Biochemist: The target is an acetyltransferase from Alphaproteobacteria: MTDVTLRLARPEDDEALSALIDKAYARFRQDIPDLPDVSAGLADDIAINTVFVAVSNGEIAGGAVAMISDDRATLANLAVDPNHGGKGIGGALIEKVEDHVRQKGHTHLYLATHKDMPQNVSLYEHLGWVVTGQKGPKVTMKKVL

The starting minibinder is: MKEIEFNVEEKKYYNKLALKVYERIKKGEKLGITEEERELLIQFIESSNFWLPNLERIYKKVLKKLQ

Modelled complex:
Amino acid sequence: MTDVTLRLARPEDDEALSALIDKAYARFRQDIPDLPDVSAGLADDIAINTVFVAVSNGEIAGGAVAMISDDRATLANLAVDPNHGGKGIGGALIEKVEDHVRQKGHTHLYLATHKDMPQNVSLYEHLGWVVTGQKGPKVTMKKVL
Amino acid sequence: MKEIEFNVEEKKYYNKLALKVYERIKKGEKLGITEEERELLIQFIESSNFWLPNLERIYKKVLKKLQ
């Protein structure tokens, strides 16, 4: 993690991070033909939610969106640039969200993912998340902080 | 069980329409959709199992405007 910096996103990060999110999800288009616009609304998330970016060598290498209300905190999106894989960026972003949410007084963090992205479910389980349910393609998970 | 089945092509269409409506809501513009499109978009959003929470936020905002 020595060359990666985590910070809050800025309005000018929208284009680069949106493109990165699209790139990170692109490989799932074959298995999920109705894959939605996974980066939609990022500018609003930067303005009204909590968005962290990972910066490596001056370029955005990943990002995480957290939606935090009084009674629930959600890791709403997570993406790592495939060209920056293997550097622990995803884990660092998740840990940053966990710390931020814990500092806000939450004891749980929630997420949802897709059943046809089974590598994501396995990754989150390895990181201490547990499956809480499934409705159609939506798999819900939580982690005790 | 109140599922309304949309095929893949219909899902793609209504996903795009929802985002278009969202942008017009943000700009304070007329939505530019027919009454049939409005009714079907409501049904699409109400029957969807959103798996990305940030998109769920967008679609719920659109639904609130349509109702």

Structural biologist: Every structure and outcome here is computed, with the effects judged at predicted interfaces rather than measured.

Biochemist: What happens when the binder takes V8E, K11F, K26Q and W51N?

Structural biologist: Computed binding drops sharply, and no reliable pose emerges. In the template, W51 reaches from a loop to target Y25, L35, P36, T113, H114, M117 and K138, a surface asparagine could hardly cover. The other edits remove valine packing on target P33 and salt bridges to target D34 and D44, so the blame may be shared.

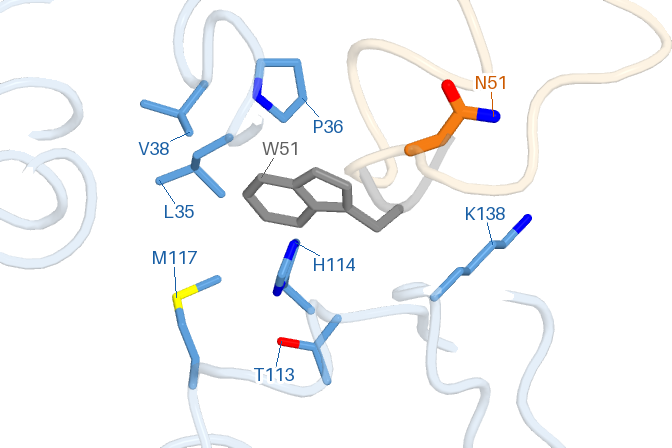
W51N near target L35, P36, H114 and M117, with the old side chain gray, the new one orange and target residues blue. Each close-up shows one of several predicted models, with close polar atoms joined by dashes; some don't hold up in repeat predictions, and the text doesn't count them.

Biochemist: How about E46K, in helix 2?

Structural biologist: The score is essentially unchanged. Neither side chain makes lasting contact with the target, which probably explains why reversing the charge matters so little. The template stays.

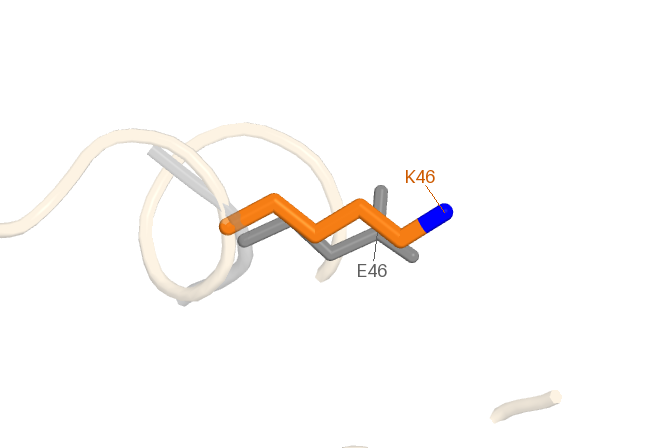
E46K, with no target residue close enough to draw.

Biochemist: And N49D with W51I, both in the loop?

Structural biologist: That candidate is predicted to bind worse. Binder position 49 trades target K135 for P137, while isoleucine keeps none of tryptophan's contacts. Binder F50 also loses its backbone hydrogen bond to target K138, and binder P53 leaves target A112. I suspect the large ring anchors this stretch.

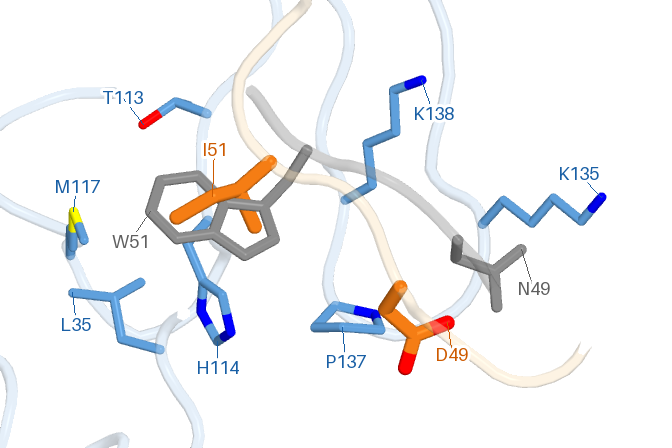
N49D and W51I near target H114, M117, K135, P137 and K138.

Biochemist: What do K11G, P53L, L55F and E56F do?

Structural biologist: They are expected to hurt, and the binder's placement becomes uncertain. The template's P53 starts helix 3 against target T74, A76 and A112, and its L55 rests on target P36. Larger residues may not fit there, and the salt bridges to target D34 and K138 are removed too.

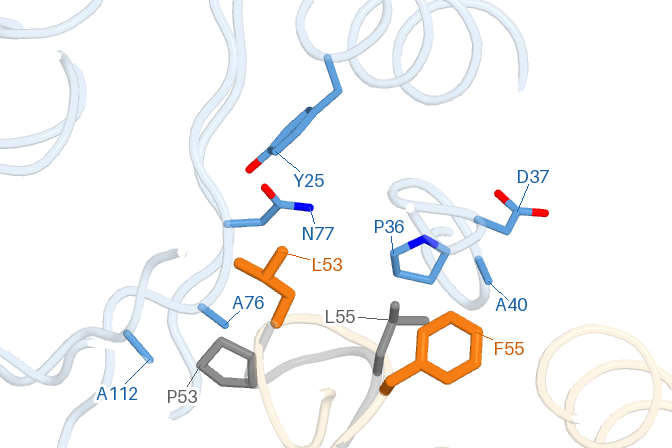
P53L and L55F laid onto the earlier pose, near target P36, A76 and A112.

Biochemist: What about N54D and I58V, in helix 3?

Structural biologist: The pair is far inferior by the score, with no dependable pose. Binder N54 only grazes a patch that includes target D45, A76 and N77, so a negative charge there might be repelled by D45. Valine also shortens the side chain resting on target A40.

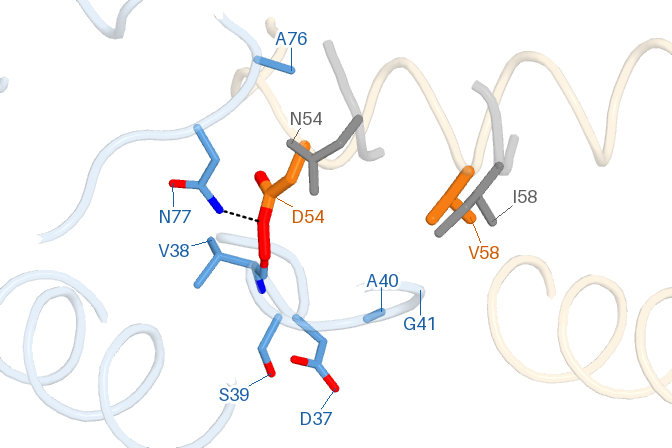
N54D and I58V near target V38, A40, A76 and N77.

Biochemist: Suppose we take L52V, L55A, R57L and Y59W.

Structural biologist: Computed binding falls a long way, and the complex has no convincing arrangement. The leucines that lay against target V38 and P36 shrink, and a residue skimming P36 grows. Leucine also cannot replace arginine's salt bridge to target D45 or its hydrogen bond to the G41 backbone.

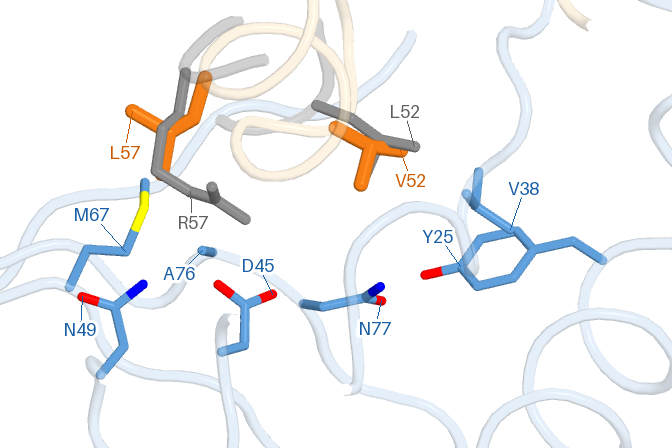
R57L and L52V near target V38, D45, M67 and N77.

Biochemist: And N54S alone?

Structural biologist: It is predicted to bind better. Serine brushes much the same patch as asparagine, apart from target A40, and binder L52 now packs against target N77. A smaller, neutral side chain may let the neighboring loop settle closer. This becomes the template.

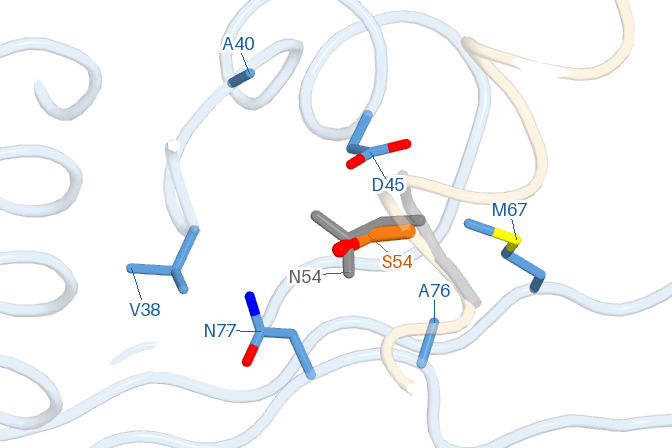
N54S near target D45, M67, A76 and N77.

Biochemist: How do L19I, Y22K, P53V and L55E fare?

Structural biologist: Much worse by the score, without a trustworthy pose. In helix 1, the template's L19 lies on target D37 and A40, and its Y22 hydrogen-bonds to target D44. Both change, along with the proline, while glutamate puts a charge against nonpolar target P36. No single cause stands out.

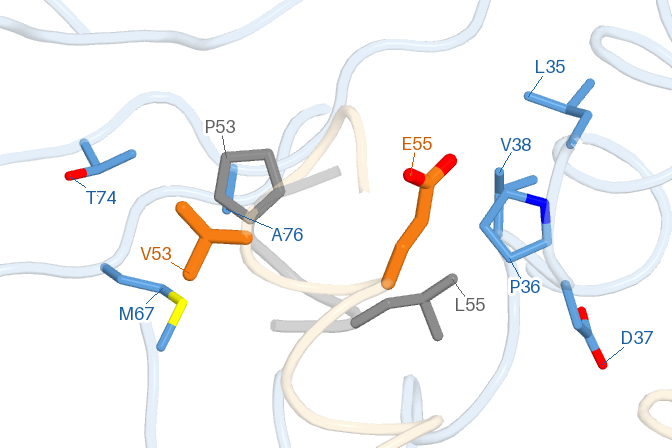
P53V and L55E near target P36, D37, T74 and A76.

Biochemist: What does L19F do by itself?

Structural biologist: Computed binding goes down. Phenylalanine keeps target D37 and A40 and adds P36, while binder N15 and S54 gain packing too. The contacts don't explain the loss, but evidently more contact need not score better.

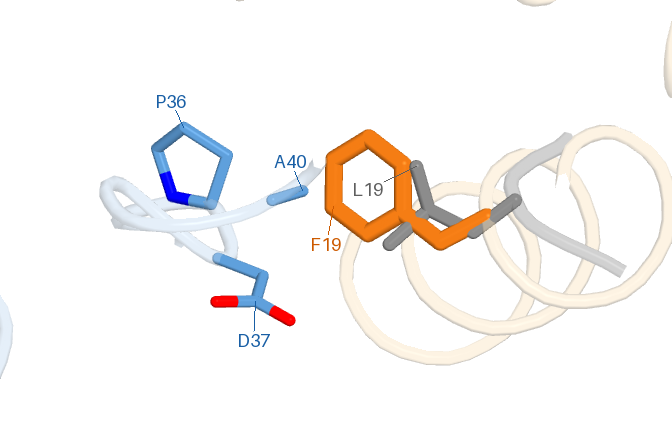
L19F near target P36, D37 and A40.

Biochemist: And N15D with I58V?

Structural biologist: Predicted binding holds about level, so the template stays. Aspartate in helix 1 merely grazes target P36, and valine loosens the contact with target A40. Binder S54 gains packing on target A76 and a hydrogen bond to N77, perhaps compensating. Valine's tolerance here points toward N54D as the trouble in the earlier pair.

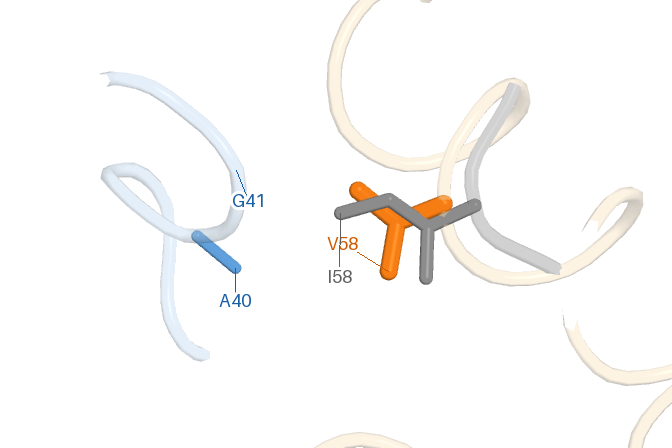
I58V near target A40 and G41.

Biochemist: What if N15D and I58V come with S47T and N49D?

Structural biologist: That combination is superior by the score and becomes the template. Binder D15 now packs on target P36 and D37 and hydrogen-bonds to the D37 backbone, despite their like charges. Binder V58 packs on target A40, and S54 again engages A76 and N77. Binder D49 keeps target P137 but drops K135, and position 47 stays clear of the target. Adding S47T and N49D tips the balance, though their roles can't be separated.

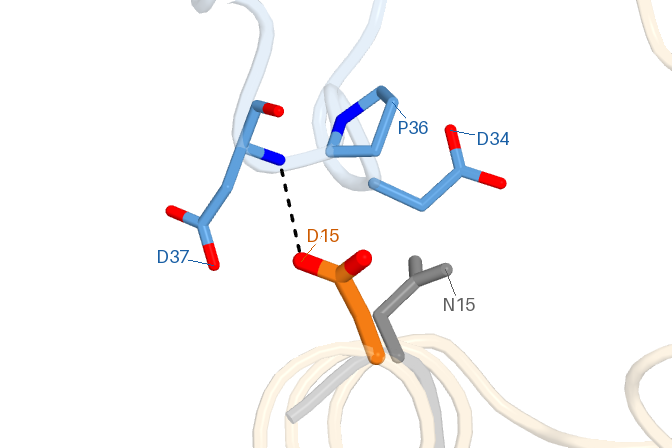
N15D near target D34, P36 and D37.

Biochemist: What comes of K16R, L19M, L55E and Y59D?

Structural biologist: They are expected to hurt badly, and no pose is reliable. The template's K16 and L19 lie by target D37, and its L55 and Y59 by target P36. Placing new acids beside that proline and its acidic neighbor plausibly costs nonpolar packing and adds repulsion.

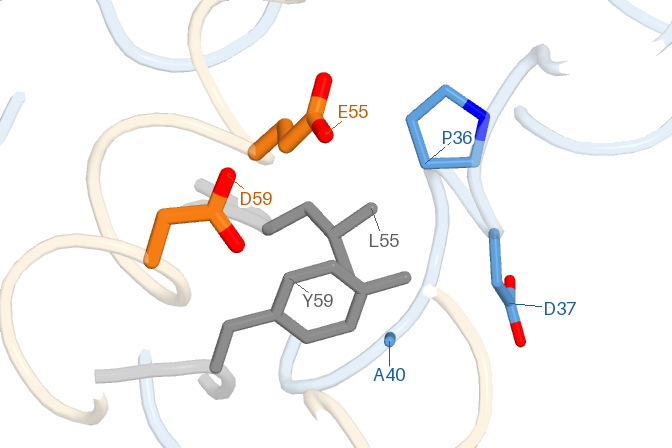
L55E and Y59D near target P36, D37 and A40.

Biochemist: How about K11A, F50Q, L52F and Y59I?

Structural biologist: This candidate is predicted to bind far worse, with its position unresolved. Alanine gives up the salt bridge to target D34, and phenylalanine may crowd the spot where leucine meets target V38 and N77. Binder F50 bonded through its backbone and Y59 hardly touched the target, making those edits less obvious suspects.

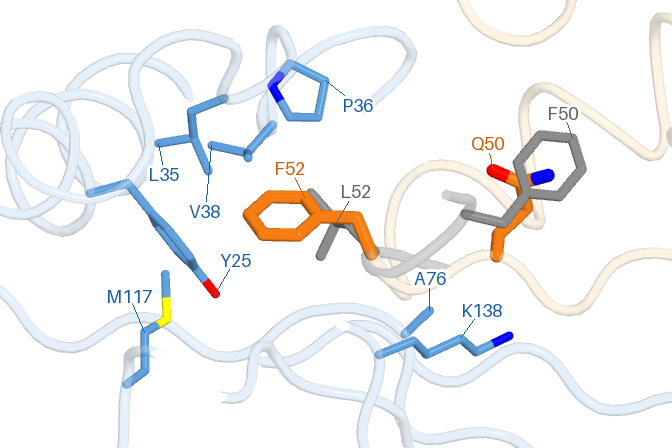
L52F and F50Q near target V38, A76 and K138.

Biochemist: And L40K with F50N?

Structural biologist: Computed binding goes up, and both edits join the template. Binder position 40, in helix 2, has no stable target contact either way, and N50 preserves the backbone hydrogen bond to target K138. The contacts leave the gain unexplained, though polar residues may suit these positions better than greasy ones.

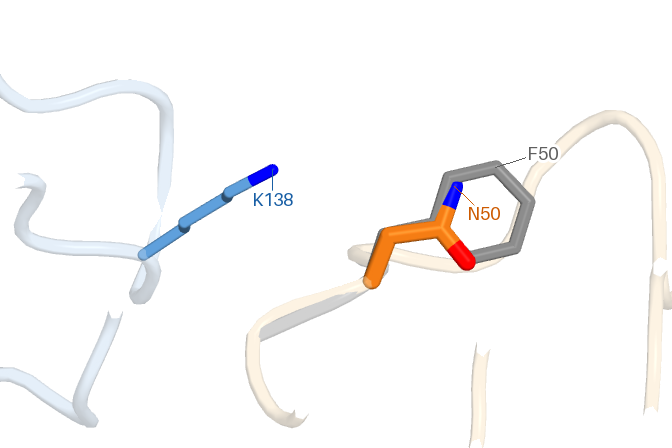
F50N near target K138.

Biochemist: What about D49L?

Structural biologist: It is inferior by the score. Leucine keeps target P137 and adds K135, but binder D15 loses its packing on target D37. A polar residue may suit this loop position near the target's lysines better.

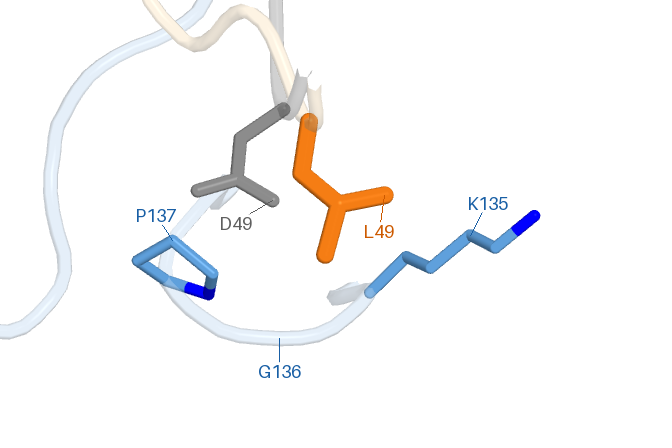
D49L near target K135, G136 and P137.

Biochemist: And L19A, K26Y, D49H and L52Y?

Structural biologist: Predicted binding declines steeply, and the binder sits differently. Its A19 moves to target P36, Y26 swaps the D44 salt bridge for target A40 and G41, and H49 loses contact. Binder Y52 lands on target F28, I32 and H114, perhaps because it cannot fit leucine's site.

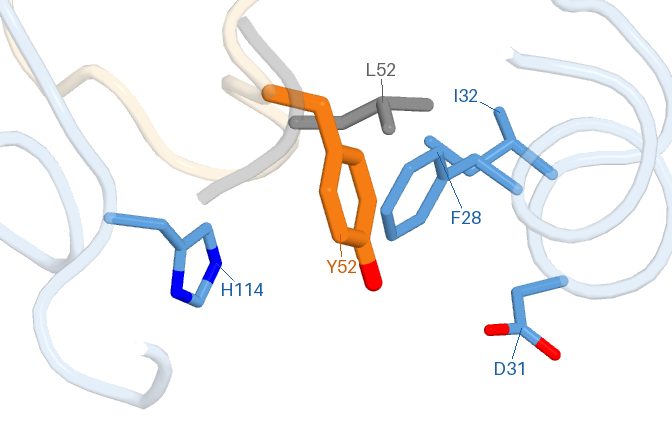
L52Y near target F28, I32 and H114, with the old binder laid onto the new pose.

Biochemist: Which design comes out best?

Structural biologist: The template carrying N15D, L40K, S47T, N49D, F50N, N54S and I58V. It is far superior to the start by the score, with a confidently predicted interface: MKEIEFNVEEKKYYDKLALKVYERIKKGEKLGITEEEREKLIQFIETSDNWLPSLERVYKKVLKKLQ

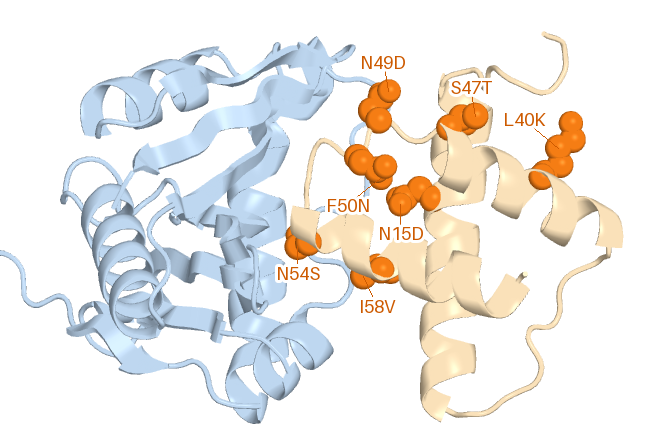
The final complex, with the target pale blue, the binder pale orange and side chains that differ from the start as orange spheres.

Biochemist: So what does this target want from a binder?

Structural biologist: The predictions favor a large aromatic at binder position 51, followed by compact packing from L52, P53 and L55. Position 54 does best small and neutral, with serine bonding to target A76 and N77. Binder K11, K26 and R57 supply positive charges for target D34, D44 and D45, with Y22 also bonding to D44, though these were only changed alongside other edits. Leucine suits binder position 19, and polar residues suit 49 and 50.

The predictions argue against shrinking W51, adding bulk at 19 or 52, and placing acids at 54 or 55. Much of that rests on combined edits, so the firmest preferences are S54 over asparagine, L19 over phenylalanine and D49 over leucine.